The target is a PqqD family protein from Bacteroidota.

Target sequence: MNLKWQINPEVLSSKIDEEAILMSFEAESYFGLDPVGSRIWELLSKTPVTADELVVHLMEEYEVNEATCREDVQRFIDDMLAKKLIQQVPVSA

Starting nanobody (VHH), numbered sequentially rather than by an antibody scheme: QVQLVESGGGLVQPGRSLRLSCAASGYISSTYDMAWYRQAPGKQRELVASITYGGIKYYADSVKGRFTISRDNGKNTVYLQMNSLKPEDTAVYYCNVGYDGYWGQGTQVTVSS

Folding the sequences together gives this model.
Amino acid sequence: MNLKWQINPEVLSSKIDEEAILMSFEAESYFGLDPVGSRIWELLSKTPVTADELVVHLMEEYEVNEATCREDVQRFIDDMLAKKLIQQVPVSA
Amino acid sequence: QVQLVESGGGLVQPGRSLRLSCAASGYISSTYDMAWYRQAPGKQRELVASITYGGIKYYADSVKGRFTISRDNGKNTVYLQMNSLKPEDTAVYYCNVGYDGYWGQGTQVTVSS
């Protein structure tokens, strides 16, 4: 089954131009997102999504092949999860 | 522990081209993004272009169609090809790696008739 991801509701975010700043109360830290990362965050903020769904959205907006896009999406998910900025959604929730 | 060496700046006439390079050395994760920023006198530093490790590119509206970002992961180098340069492109251009704050010293680009 494809895992669904969502933002950690404890994280505050603010978009500045095409970038984003995330504030983690838990980590007591700020994190910056470049434009591609900011777009992924935006997609995750609307509804829980799978990595496959993120890839589809990004390929519609950017000139990128699927393999490249999937690698970047997985890297983003792994990094954000490690920083506790996103969380997995149970399949049967 | 990342060292960044920027090069390629100079003084050129409007309409000409320059190619900036930024070579990164030290331990470099294969998962970091790279970007070019610029800062004109009296202005805030602004994002010009960024590229993810995998190659997803972003451009500021002011340079779209004129500038091209690329990277060579085998050389840990990012490039900025700047075509059709305008006086408003005059700035110090900075290379950035990741959002951990690694910055180069910058390279001056001056576009003047």

All structures and effects described here are computed predictions, not experimental measurements.

## Mutant 1: D33F

Binder D33, in CDR1, lies against target D34, placing like charges together. The D33F mutant is predicted to bind far more strongly than the starting design and becomes the incumbent. F33 packs against target G32, L33 and D34. Nearby, binder Y32 takes up contact with target R75 and F76, while binder T31 leaves R75. The gain probably combines relief of charge repulsion with better coverage of the target strand.

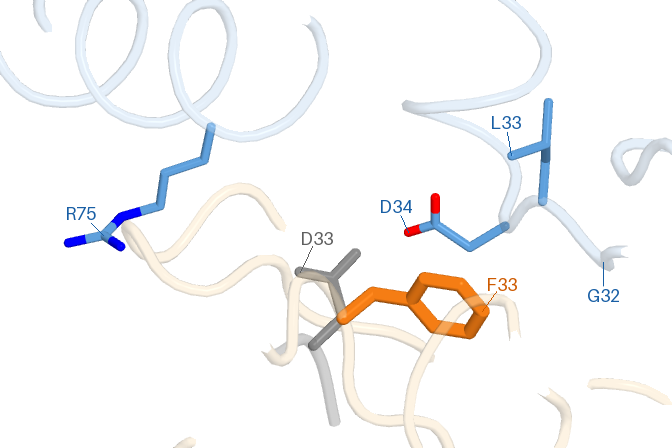
D33F with target G32, L33, D34 and R75; close-ups show the old side chain in gray, the new one in orange and target residues in blue. Here and below, any dashes link polar atoms that lie close in one sampled model; the text counts only contacts that most of the models share.

## Mutant 2: G55P

Binder G55, in CDR2, only grazes target D72. Given G55P, the binder is expected to bind about as well as before, so the incumbent stands. P55 brushes target V64, T68 and D72, and binder Y32 loses contact with target R75. This peripheral position seems to tolerate a rigid residue.

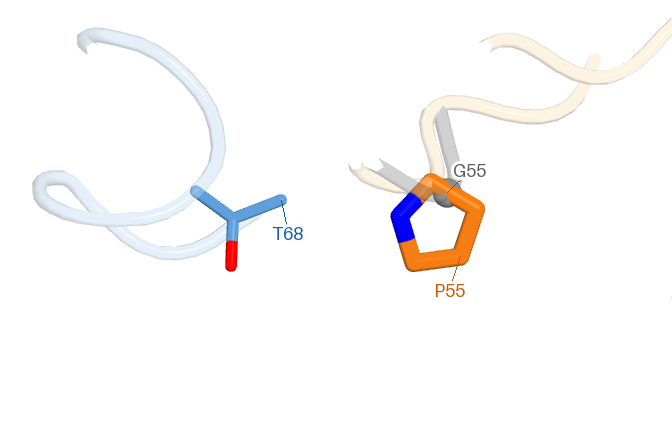
G55P with target T68.

## Mutant 3: T31I and G55P

In the incumbent, binder T31 (CDR1) has no stable target contact, and G55 grazes target D72. The predicted effect of T31I with G55P is strongly favorable, and both are carried forward. The new side chains make only light contact, I31 with target R75 and P55 with target V64 and T68. However, binder S30, Y32 and Y99 gain hydrogen bonds to target R75, D72 and D79, respectively. Since G55P alone is neutral, T31I appears to make the difference, perhaps by positioning its neighbors, although it may need the proline to do so.

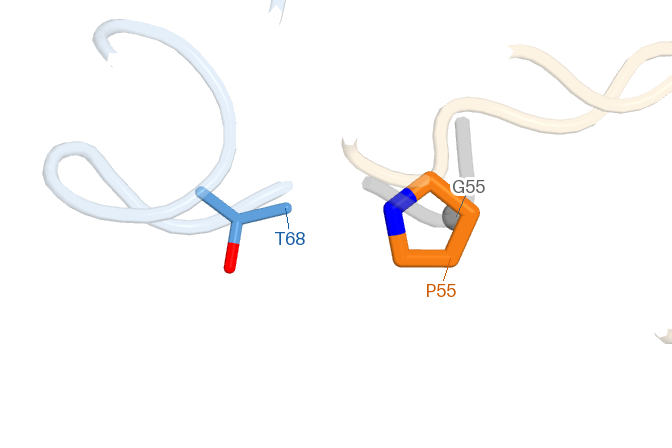
G55P with target T68.

## Mutant 4: G98Y

Binder G98, in CDR3, lightly touches target G32. Set against the incumbent, G98Y is a weaker binder in the prediction. Y98 hydrogen-bonds to target E19 and packs against it and target G32, L33 and D34. Yet binder Y99 loses its backbone hydrogen bond to target G32, binder F33 shifts off that residue, and binder S30 loses its bond to target R75. The added bulk appears to displace more useful interactions than it supplies.

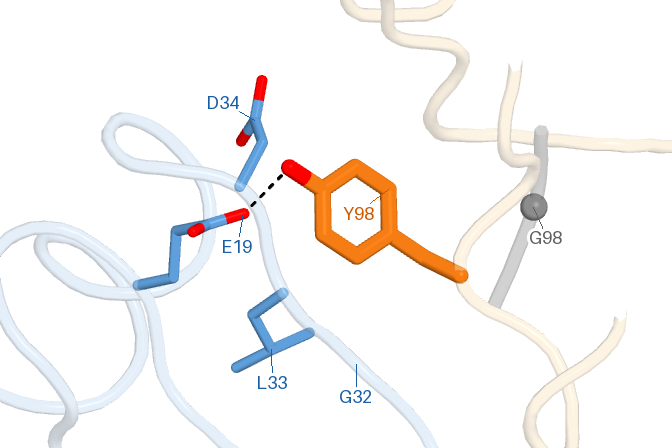
G98Y with target E19, G32, L33 and D34.

## Mutant 5: Y32F and G54L

Binder Y32 (CDR1) hydrogen-bonds to target D72 and packs against D72, R75 and F76 on the same helix. Binder G54 (CDR2) bonds to D72 through its backbone. With Y32F and G54L installed, the binder is expected to prove far inferior. L54 keeps the backbone bond and adds packing on target E71 and D72, but F32 loses the hydrogen bond and the R75 contact. The bonds from binder S30 and Y99 to this helix also disappear. Loss of the tyrosine hydroxyl is a plausible cause, but neither mutation is tested alone.

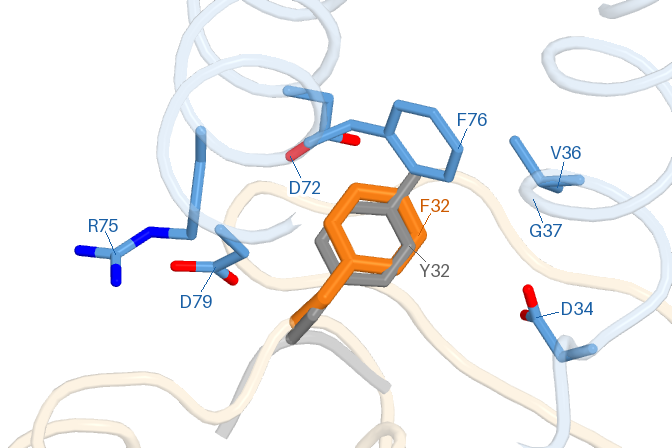
Y32F with target D34, V36, G37, D72, R75, F76 and D79.

## Mutant 6: Y58F

Binder Y58, in CDR2, packs against target E18 and P35. The Y58F mutant is computed to bind about as strongly as the incumbent, which is retained. F58 keeps both contacts, suggesting that the hydroxyl contributes little here.

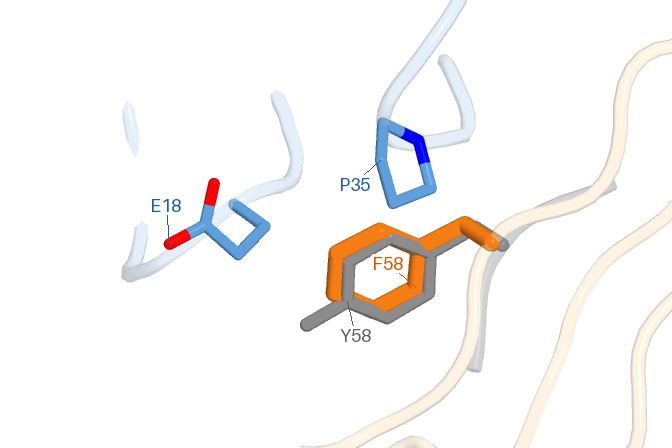
Y58F with target E18 and P35.

## Mutant 7: I31Q and S50H

Binder I31 grazes target R75, and binder S50 (CDR2) hydrogen-bonds to target D34. Given I31Q and S50H, the binder is predicted to bind much worse. No reliable bound structure emerges, so new contacts cannot be assigned. Histidine may be too large for the serine site, or glutamine may undo the benefit of I31; the pair leaves this unresolved.

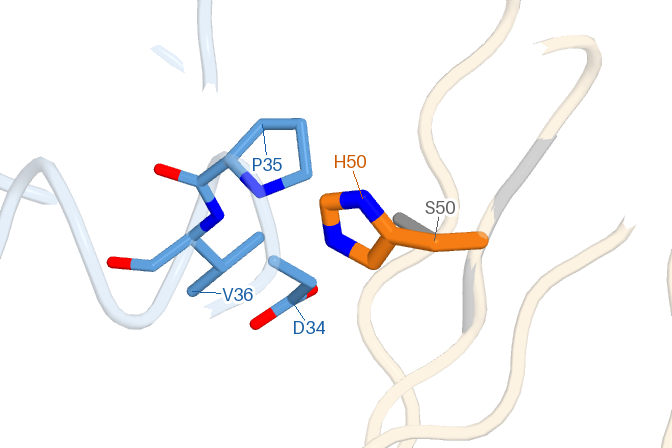
S50H, laid onto the earlier design's pose, with target D34, P35 and V36.

## Mutant 8: F33D

Binder F33 covers target G32, L33 and D34, and F33D restores the original aspartate. The predicted effect is strongly unfavorable, and the complex can no longer be modelled with confidence. As with mutant 1, the result suggests that a carboxylate beside target D34 is costly compared with an aromatic ring.

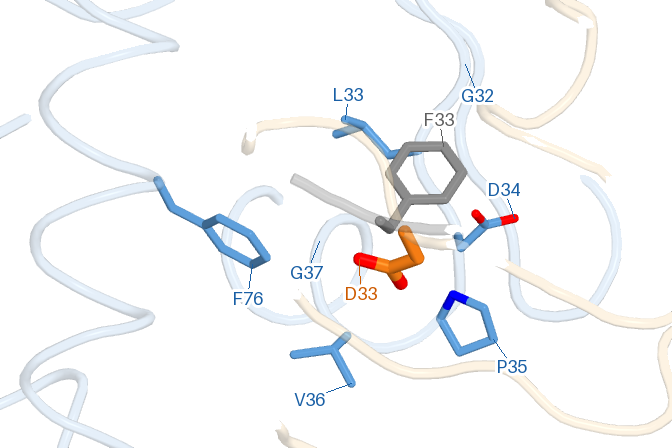
F33D with target G32, L33, D34, P35, V36, G37 and F76.

## Mutant 9: I56M

Binder I56, in CDR2, sits against target V36, Y62, V64 and D72, a largely hydrophobic patch. Compared with the incumbent, I56M is a weaker predicted binder. M56 keeps these contacts and reaches target L58 and C69, while binder D100 gains a salt bridge to target K83. The contacts do not explain the decline, though a flexible methionine may cost more to order than a branched isoleucine.

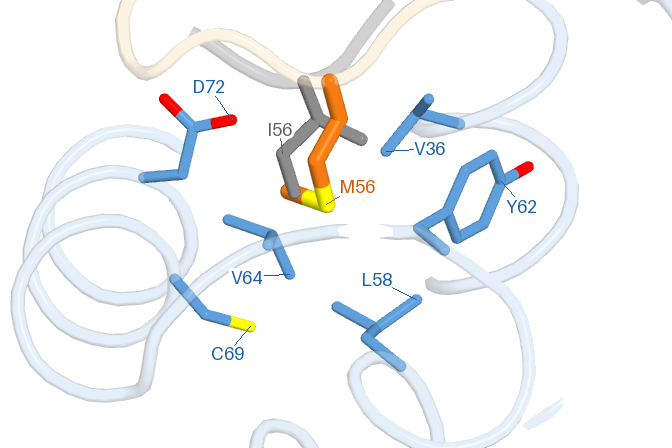
I56M with target V36, L58, Y62, V64, C69 and D72.

## Mutant 10: Y58S

Binder Y58 rests on target E18 and P35. With Y58S installed, the binder is expected to be markedly inferior. S58 retains only the P35 contact. Since phenylalanine is tolerated, the likely deficit is nonpolar bulk.

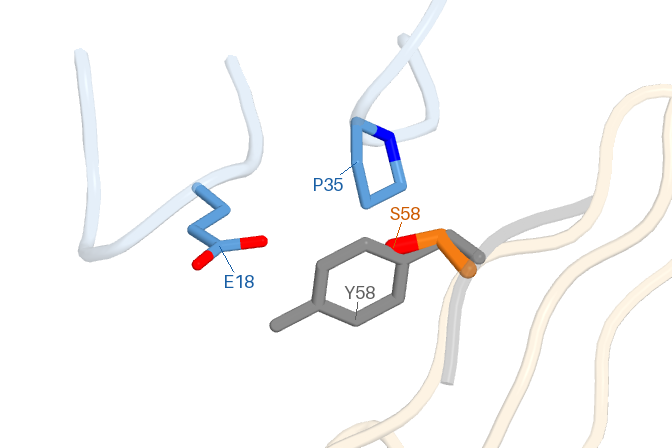
Y58S with target E18 and P35.

## Mutant 11: D100L

Binder D100, in CDR3, makes only glancing contact with target F31 and K83. The D100L mutant is predicted to bind more strongly and becomes the incumbent. L100 packs against target I21, Y30, F31 and G32 and forms a backbone hydrogen bond with target Y30. Binder Y99 gives up its backbone bond to target G32, binder S30 switches from target R75 to D79, and the backbone of binder I31 bonds to R75. Leucine probably suits this nonpolar strand surface better than a charged residue does.

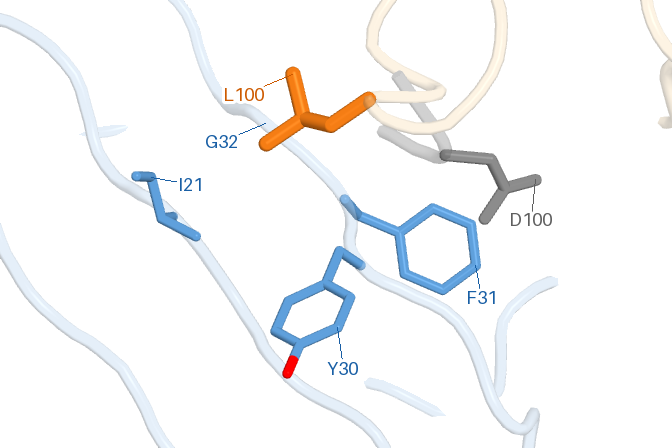
D100L, with the old binder laid onto the new pose, beside target I21, Y30, F31 and G32.

## Mutant 12: Y53G and Y99F

Binder Y53 (CDR2) packs against target R75 and bonds to target D72 through its backbone, while binder Y99 (CDR3) packs against target F31 and K83. Given Y53G and Y99F, the binder is expected to bind far worse. Its placement on the target becomes uncertain. Glycine removes a ring and may loosen CDR2, and phenylalanine removes a hydroxyl, but their effects cannot be separated.

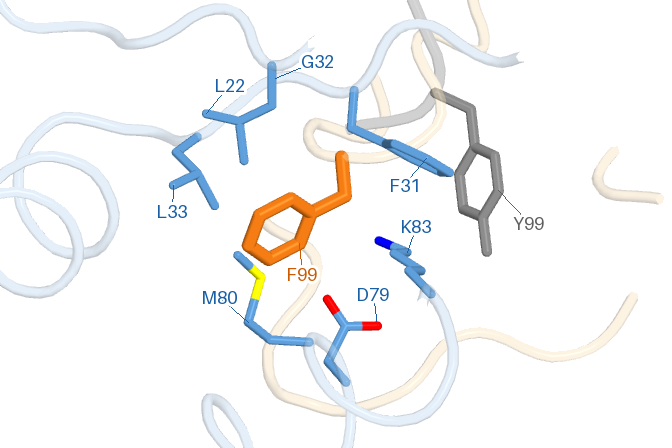
Y99F, laid onto the earlier design's pose, with target L22, F31, G32, L33, D79, M80 and K83.

## Mutant 13: F33N and L100T

Binder F33 covers target G32, L33 and D34, and binder L100 covers target I21, Y30, F31 and G32. Together, F33N and L100T are predicted to be unfavorable. N33 hydrogen-bonds to the backbone of target D34 but no longer packs on G32 or L33. T100 only skims the strand surface and lacks the backbone bond to target Y30. Both smaller, polar residues give up packing, so either or both could be responsible.

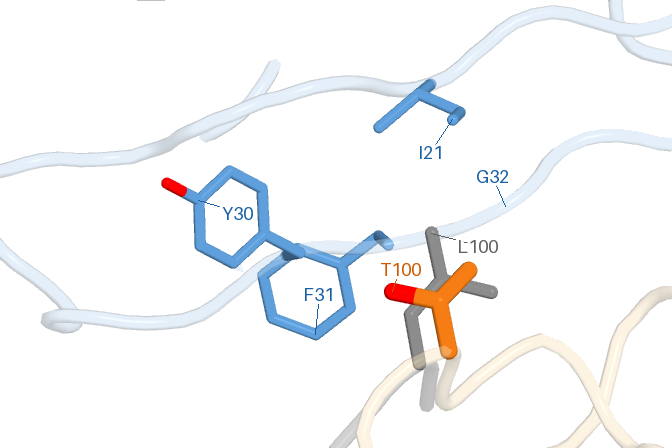
L100T with target I21, Y30, F31 and G32.

## Mutant 14: Y32K

Binder Y32 hydrogen-bonds to target D72 and lies along D72, R75, F76 and D79. Against the incumbent, Y32K is a much weaker predicted binder, with no dependable bound arrangement. Despite the nearby aspartates, lysine apparently cannot replace the broad ring and its hydroxyl, and it may also be repelled by target R75.

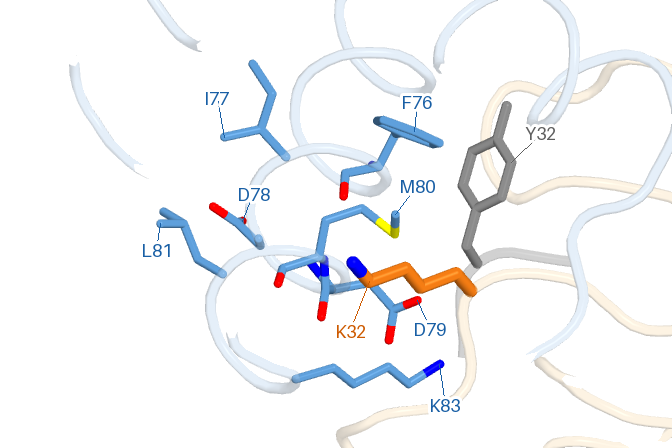
Y32K, laid onto the earlier design's pose, with target F76, I77, D78, D79, M80, L81 and K83.

## Mutant 15: S50V

Binder S50 touches and hydrogen-bonds to target D34. With S50V installed, the binder is expected to be far inferior, and its position on the target is unresolved. Valine has no hydroxyl and is bulkier, so it may crowd the carboxylate while leaving it unpaired. The histidine result is compatible with a tight site.

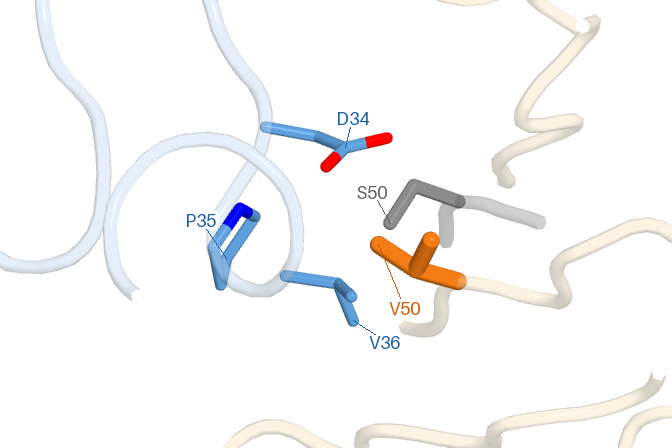
S50V with target D34, P35 and V36.

## Mutant 16: Y58M

Binder Y58 contacts target E18 and P35. The Y58M mutant is computed to bind about as strongly as the incumbent and is not adopted. M58 leaves E18 and packs against target P35, V36 and Y62, while binder I56 loses contact with target D72. The new hydrophobic packing seems to offset these losses.

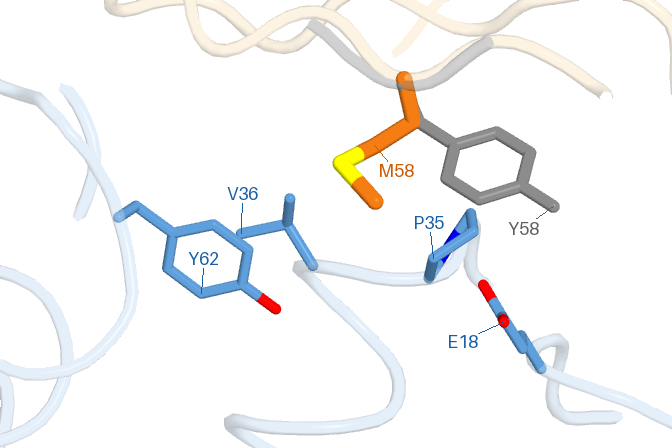
Y58M with target E18, P35, V36 and Y62.

## Mutant 17: G98T and G101V

In CDR3, binder G98 now forms a backbone hydrogen bond with target G32, and binder G101 grazes target Y30. Given G98T and G101V, the binder is predicted to bind worse. T98 keeps the backbone bond, but V101 makes no stable contact. Binder I31 loses its bond to target R75, and binder Y32 loses packing on target R75 and D79. Branched residues in place of glycines may shift the binder away from the helix, though neither mutation can be singled out.

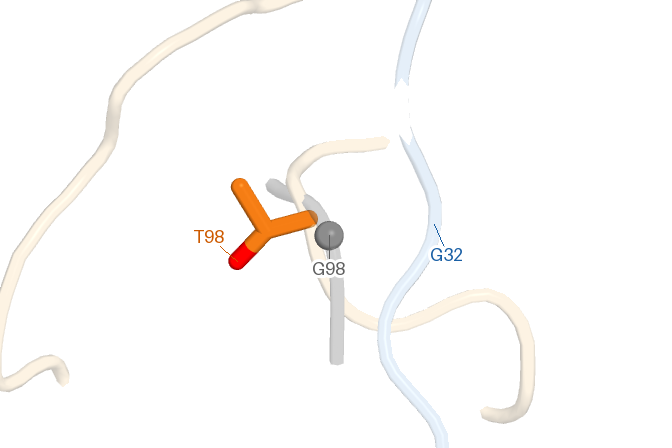
G98T with target G32.

## Mutant 18: Y58L

Y58L replaces the binder ring that lies on target E18 and P35. It has essentially no predicted effect, and the incumbent stays. Like methionine, L58 packs against target P35, V36 and Y62, and binder I56 loses its target D72 contact. The position appears to need hydrophobic bulk, but not necessarily a ring.

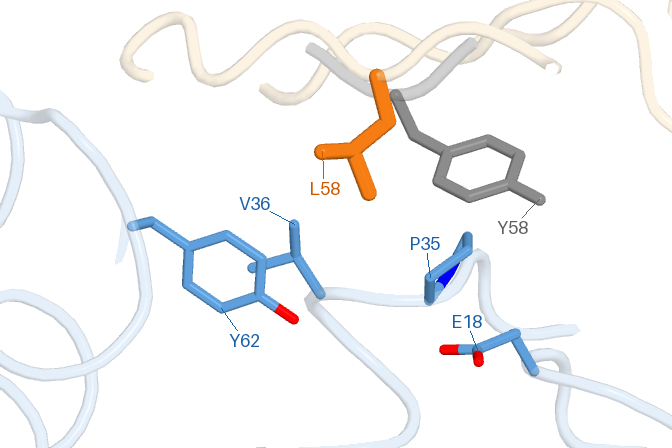
Y58L with target E18, P35, V36 and Y62.

## Mutant 19: T52V

Binder T52, in CDR2, packs against target V36 and hydrogen-bonds to target D72. Set against the incumbent, T52V is predicted to be a far weaker binder and yields no trustworthy complex. Valine is nearly the same shape as threonine, which points to the lost hydroxyl and its bond to D72 as the cause.

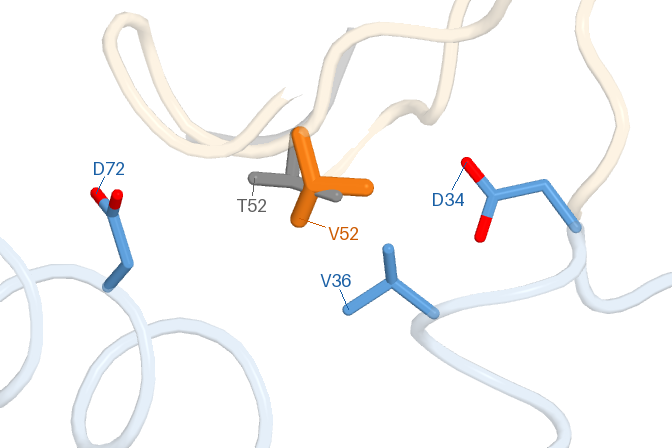
T52V with target D34, V36 and D72.

## Final design and target preferences

The best design is mutant 11, which carries T31I, D33F, G55P and D100L. Its interface is modelled with confidence, and it is predicted to bind far better than the starting design.

Final sequence: QVQLVESGGGLVQPGRSLRLSCAASGYISSIYFMAWYRQAPGKQRELVASITYGPIKYYADSVKGRFTISRDNGKNTVYLQMNSLKPEDTAVYYCNVGYLGYWGQGTQVTVSS

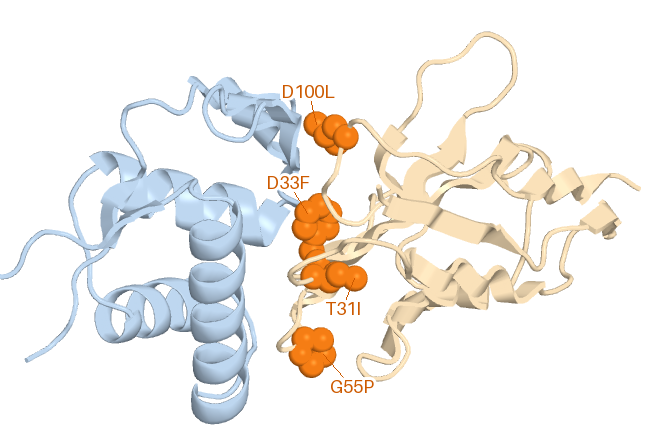
The final complex, with the target in pale blue, the binder in pale orange and side chains that differ from the start as orange spheres.

The predictions favor hydrophobic coverage of the target's strands, with phenylalanine at binder position 33 over target G32, L33 and D34, and leucine at 100 over target I21, Y30, F31 and G32. They also favor isoleucine at binder 56, against target V36, Y62 and V64, and a sizeable hydrophobic residue (Y, F, M or L) at binder 58, against target P35. Isoleucine at binder 31 appears to help indirectly, at least alongside P55.

The target's aspartates appear to need well-placed hydroxyls: binder S50 for target D34, and binder T52 and Y32 for target D72, which the backbones of binder Y53 and G54 also engage. The predictions argue against removing these hydroxyls, and against aspartate at binder 33 or 100, lysine at 32, serine at 58 and bulk at 98. Extra contacts alone, as in G98Y and I56M, do not ensure stronger predicted binding.